# Fitting a minibinder to a helix of NrdH

How does a small protein grip a surface where oily side chains lie among charged and polar ones? It must cover the nonpolar parts without stripping water from polar groups that find no new partner. That is the problem posed by this largely helical site on the glutaredoxin-like protein NrdH from Photobacterium. All structures and binding effects here come from computation, and none has been measured.

Target sequence: MKRITLFTQKNCAHCKDAQQYMKIKGYPFRLVDIANPQGRKELSRTGARSVPVIKIGDSVLMGWNITKFEKLLHEND

Starting minibinder, 79 residues: NPENEKFTEAEKQEILRTVIRRVELLLRRARREGSSRREIREYRDLVRNFKELLAEGELDDGSARVARDFAAELRRKLQ

Each candidate is made from the baseline, the best design so far, and its replacements carry forward only if it becomes the new baseline.

## 1. L59V

Binder loop residue L59 rests against target Q20 and I24. What happens when it becomes valine?

Prediction: L59V scores far below the baseline. No reliable bound arrangement emerges. Valine may be too short to supply packing that the starting design depends on.

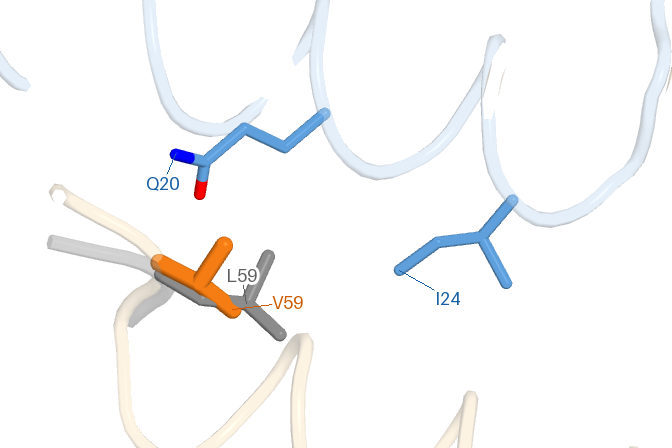
L59V is overlaid on the earlier pose, with the old side chain gray, the new one orange, and target Q20 and I24 blue. In every panel, a dashed line is a polar contact in that particular model; the discussion ignores those that don't recur across predictions.

## 2. F50H + E58G + G62Q

In the binder, F50 on helix 2 contacts target I24, loop residue E58 forms a salt bridge with target K16, and G62 on helix 3 has no steady partner. How does replacing all three play out?

Prediction: This candidate scores far above the baseline and takes its place. H50 still meets I24, G58 only grazes the target, and Q62 reaches target I66. Binder L46, S63 and V66 gain contacts with target G26, Q20 and K25, respectively, while binder D60 stops packing against target D17. The broader footprint may explain the gain, but no single replacement can take the credit.

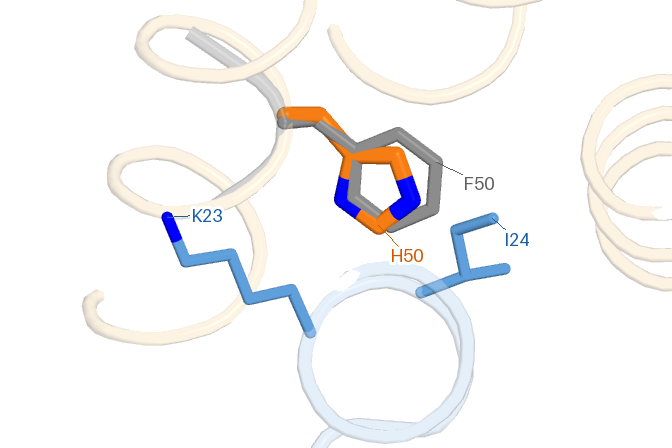
F50H is shown beside target K23 and I24.

## 3. N49E

Binder N49, on helix 2, lies against target K23 and hydrogen-bonds to its backbone. How does glutamate fare beside this lysine?

Prediction: N49E is predicted to weaken binding greatly. The binder can no longer be placed with confidence. Asparagine's amide can donate a hydrogen bond to a backbone carbonyl and a carboxylate cannot, which probably outweighs any charge attraction.

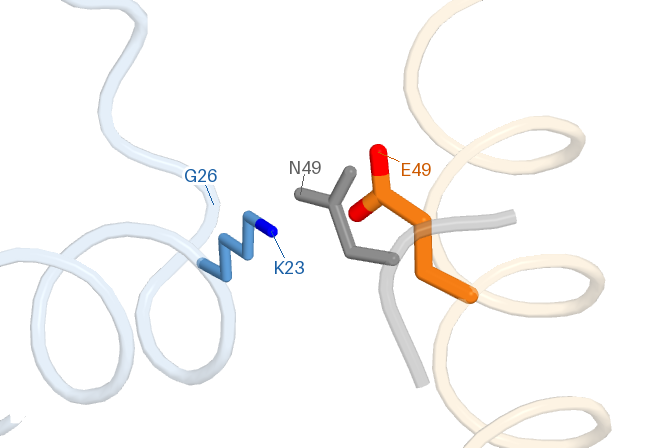
N49E appears with target K23 and G26.

## 4. E52A

Binder E52, also on helix 2, forms a salt bridge with target K23. What does helix-friendly alanine do here?

Prediction: E52A is predicted to impair binding. Alanine makes no lasting target contact, so the lost charge pair is the likely cost.

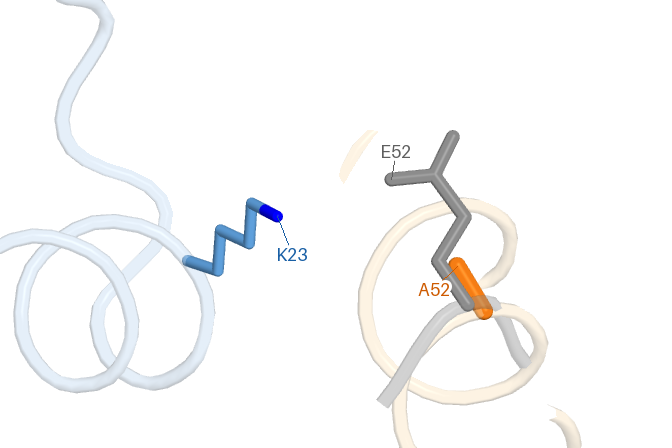
E52A is shown near target K23.

## 5. S63T

On binder helix 3, S63 hydrogen-bonds to target Q20. What difference does threonine's extra methyl group make?

Prediction: S63T scores above the baseline and is carried forward. T63 loses that bond and only brushes Q20 and I24. Elsewhere, binder E56 pairs with target K16 and binder F70 settles against I24, while binder V66 leaves target K25. The benefit may come from this readjustment across the interface.

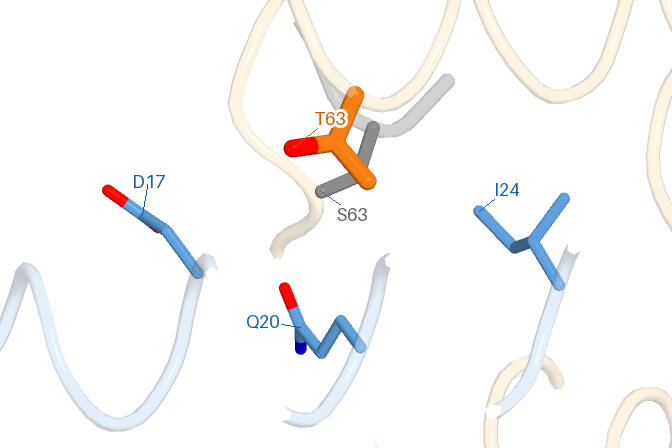
S63T is drawn with target D17, Q20 and I24.

## 6. E73Q

Binder E73, farther along helix 3, only just reaches target K25. Does its charge matter?

Prediction: E73Q scores about level with the baseline, which stays. Glutamine has no steady partner, suggesting that this position contributes little.

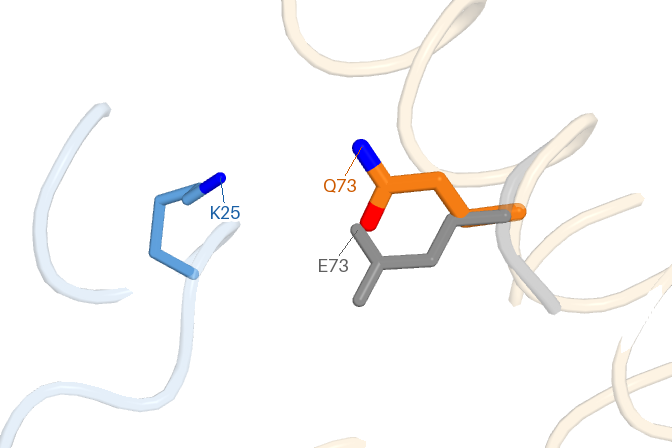
E73Q appears beside target K25.

## 7. N49Q

Binder N49 bonds to the backbone of target K23. What if its amide sits one carbon farther out?

Prediction: The candidate scores far below the baseline. Q49 still touches K23 but loses the backbone bond. Binder H50 gains a bond to the backbone of target I24, and binder T63 meets target Q20, without making up the difference. The amide's exact reach appears to matter.

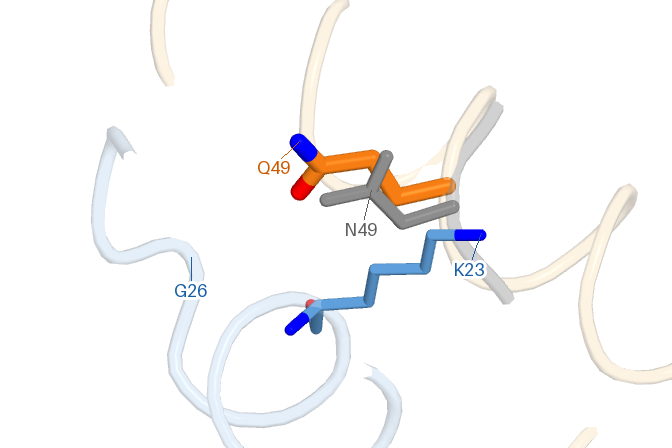
N49Q is shown with target K23 and G26.

## 8. N49W + H50V + V66D

Binder N49 bonds to target K23, H50 contacts target I24, and V66, on helix 3, leans on target Y21. What follows from tryptophan, valine and aspartate in these places?

Prediction: Together they are predicted to impair binding severely. No dependable complex emerges. Losing the amide and pressing a charge against an aromatic ring are both plausible causes, but this candidate cannot separate them.

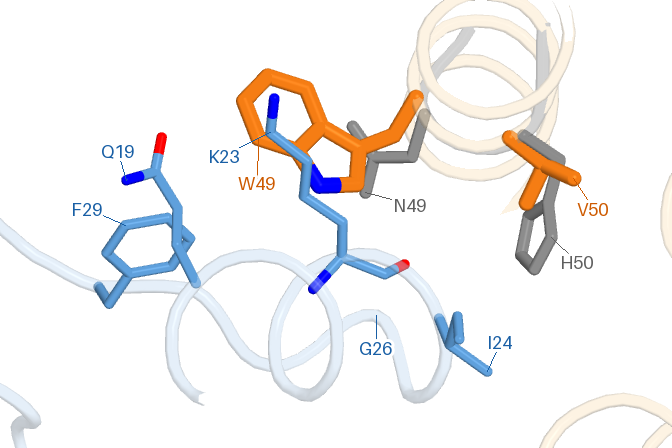
N49W + H50V are overlaid on the earlier pose near target Q19, K23, I24, G26 and F29.

## 9. N49F

Binder N49 offers target K23 both packing and a hydrogen bond. How does an aromatic ring compare?

Prediction: N49F is predicted to weaken binding sharply. The ring covers target K23 and G26, and binder T63 gains packing, but the backbone bond disappears, as does the bridge from binder E56 to target K16. Added nonpolar contact seems a poor substitute.

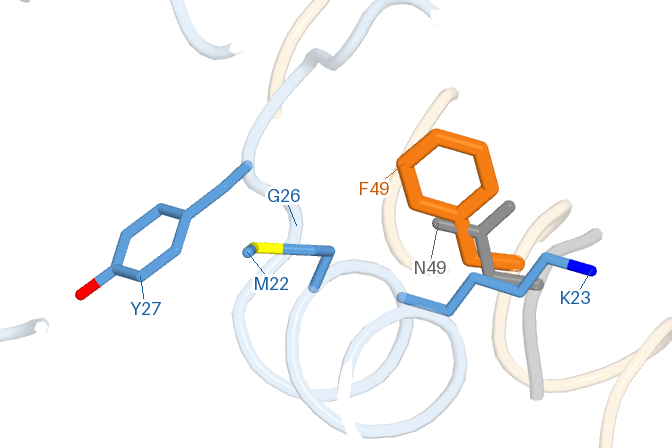
N49F is drawn among target M22, K23, G26 and Y27.

## 10. N49K

Lysine can also donate hydrogen bonds. What happens when it replaces binder N49 at the backbone of target K23?

Prediction: N49K scores far below the baseline. It touches K23 without bonding to the backbone. Some other contacts appear, but binder L46 and F70 lose their packing and E56 its salt bridge. Lysine is probably too long, and its charge may repel K23.

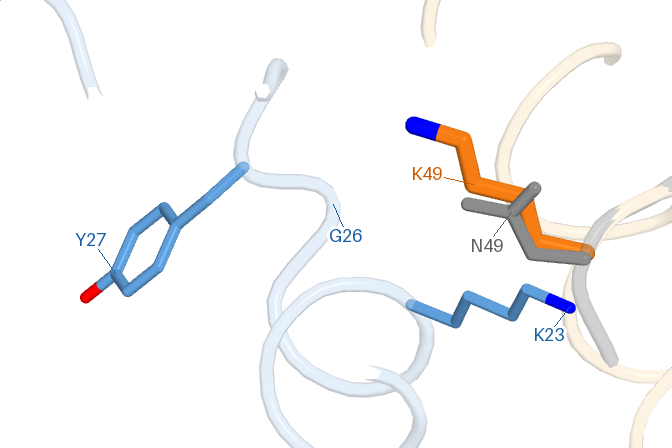
N49K appears with target K23, G26 and Y27.

## 11. H50F + L53V + L59K

Binder H50 contacts target I24, L53 on helix 2 nestles among target Q20, K23 and I24, and L59 now only skims Q20. Where does changing all three lead?

Prediction: This combination is predicted to impair binding greatly. The binder adopts a different pose, with F50 against I24 and neither V53 nor K59 in steady contact. Shortening the central L53 is a reasonable suspect, though its effect is not isolated.

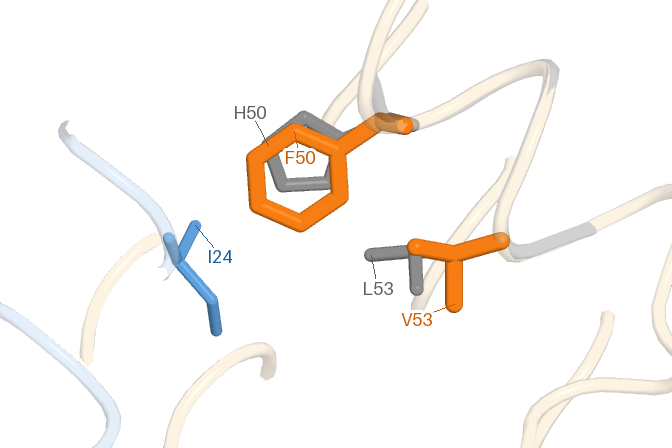
L53V + H50F are shown near target I24, with the old binder overlaid on the new pose.

## 12. D45N

Binder D45, on helix 2, has no consistent target contact. What does neutralizing it do?

Prediction: Binding is predicted to stay about the same, and the baseline stands. N45 also finds no partner, which likely explains the indifference.

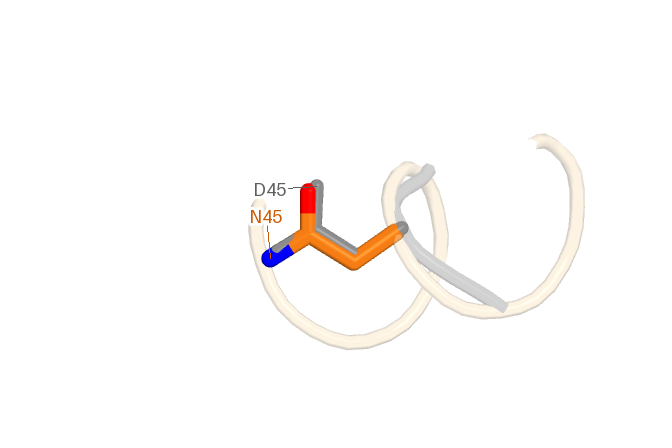
D45N is shown with no target residue close enough to draw.

## 13. L46V

Next door, binder L46 lies against G26 in a target loop. How does valine fit?

Prediction: L46V scores far below the baseline. V46 loses steady contact and binder F70 leaves target I24, although binder E56 and D60 gain contacts. Glycine has no side chain to meet a partner halfway, so leucine's reach is probably needed.

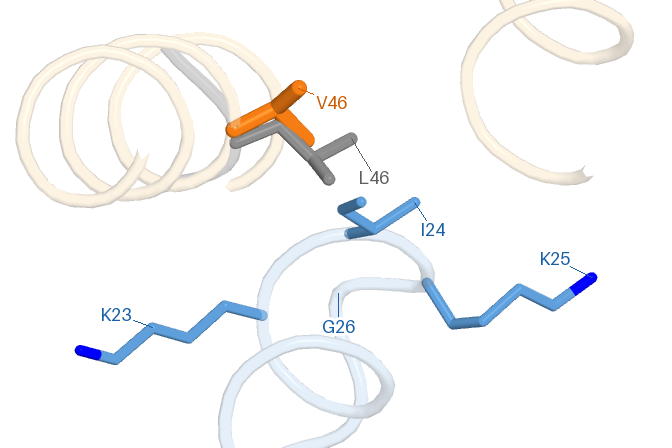
L46V is drawn with target K23, I24, K25 and G26.

## 14. A67M

Binder A67, on helix 3, touches target I24. What comes of a longer nonpolar side chain?

Prediction: A67M is predicted to weaken binding greatly. No convincing placement is found. The likely reason is crowding, with room for a methyl group but not for methionine.

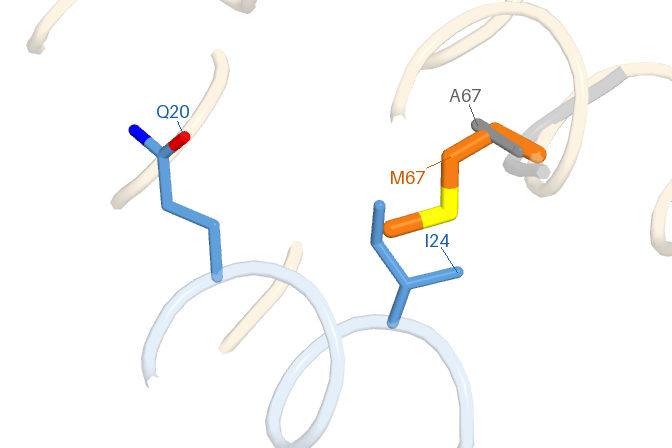
A67M is overlaid on the earlier pose beside target Q20 and I24.

## 15. V66F

Binder V66 sits against target Y21. What if it offers that tyrosine another ring?

Prediction: V66F scores below the baseline. F66 contacts target Y21 and I66, and binder D60 and T63 gain packing. However, binder L46 and F70 lose theirs, and E56 loses its salt bridge. The bulk may nudge the binder away from better contacts.

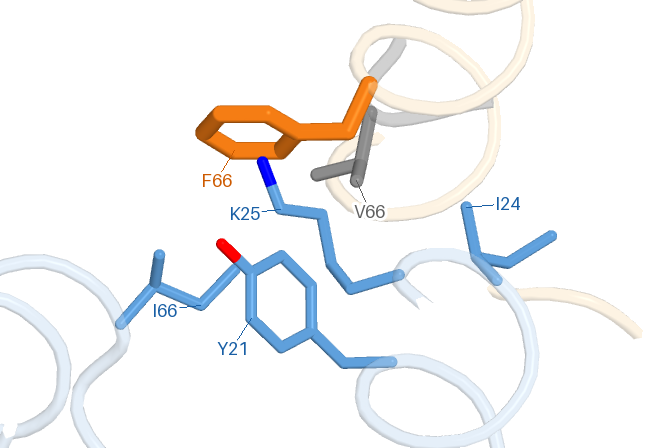
V66F appears among target Y21, I24, K25 and I66.

## 16. D60S

Binder loop residue D60 lies close to another aspartate, target D17. What does serine change?

Prediction: D60S is predicted to strengthen binding and joins the baseline. Binder S60 and T63 both hydrogen-bond to D17, and binder V66 gains contact with target I24. Trading charge repulsion for hydrogen bonds is the likely benefit.

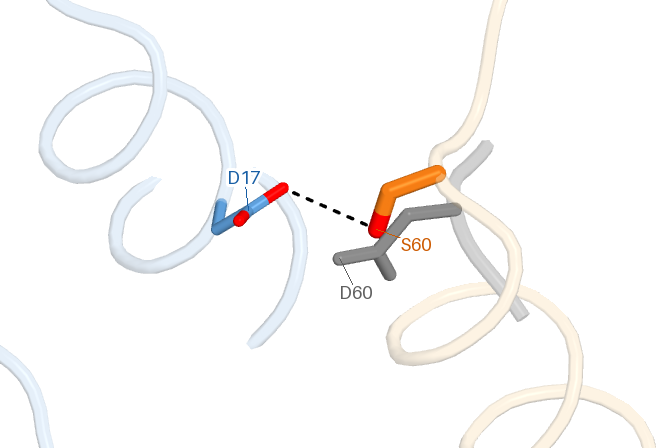
D60S is shown beside target D17.

## 17. F70L

Binder F70, on helix 3, rests on target I24. Does this contact depend on an aromatic ring?

Prediction: F70L scores roughly even with the baseline and is not kept. Leucine also covers I24. Binder L59 and T63 gain packing against target Q20, while L46 loses its contact and T63 its bond. Either nonpolar side chain seems adequate.

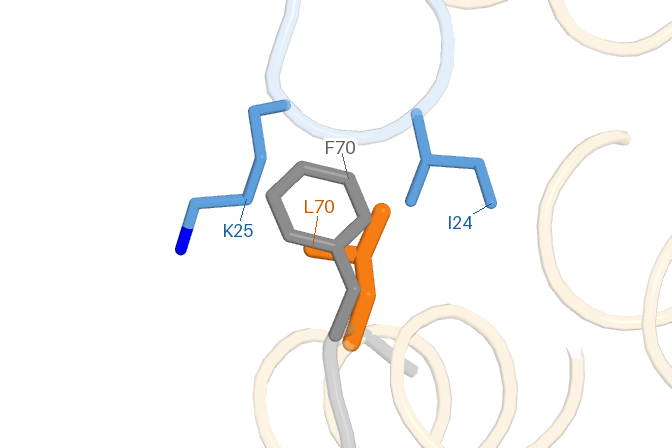
F70L is drawn with target I24 and K25.

## 18. L59K

Binder L59 makes only glancing contact with target Q20. What does lysine do here on its own?

Prediction: L59K leaves predicted binding essentially unchanged, so leucine stays. K59 likewise grazes Q20. Binder E56, G57 and Q62 gain contacts as T63 and A67 lose them. Position 59 apparently matters less here than in the starting design, where it packs more closely.

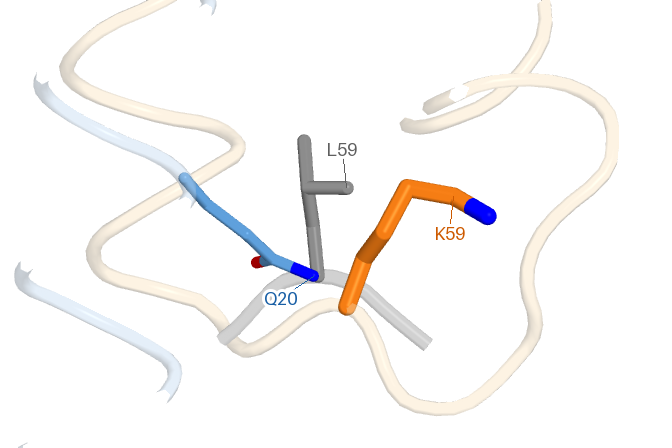
L59K appears near target Q20.

## 19. V66M

Binder V66 now contacts both target Y21 and I24. How does flexible methionine fare?

Prediction: V66M is predicted to impair binding. M66 keeps Y21 but exchanges I24 for target I66, and binder T63 loses its bond to target D17. As with phenylalanine, extra size seems to disturb other contacts.

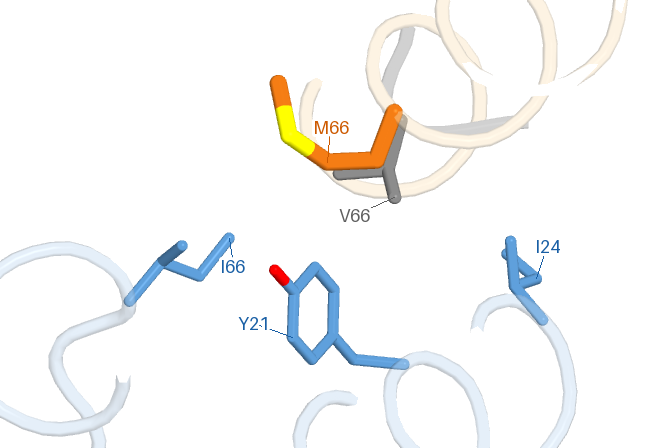
V66M is shown with target Y21, I24 and I66.

## What this target wants

The best design carries F50H + E58G + D60S + G62Q + S63T. It scores far above the start, and its interface is predicted with confidence.

Final sequence: NPENEKFTEAEKQEILRTVIRRVELLLRRARREGSSRREIREYRDLVRNHKELLAEGGLSDQTARVARDFAAELRRKLQ

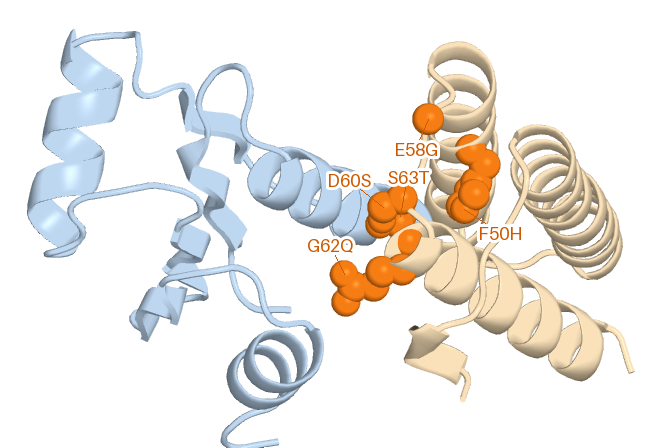
The final complex shows the target in pale blue and the binder in pale orange, with side chains that differ from the start as orange spheres.

The predictions favor closely fitted packing around target I24, supplied by binder H50, L53, V66, A67 and F70. They prefer compact valine at binder position 66 and small alanine at 67, while 70 accepts phenylalanine or leucine. At the edges, binder L46 reaches target G26 and binder Q62 meets target I66.

Among polar contacts, the clearest preference is for binder N49, whose bond to the backbone of target K23 is reproduced by no replacement tried. The predictions also favor binder E52 pairing with that lysine's charge, and the hydroxyl-bearing S60 and T63 facing target D17.

They argue against replacing binder N49, shortening L46 or probably L53, enlarging positions 66 and 67, and setting a negative charge beside target D17.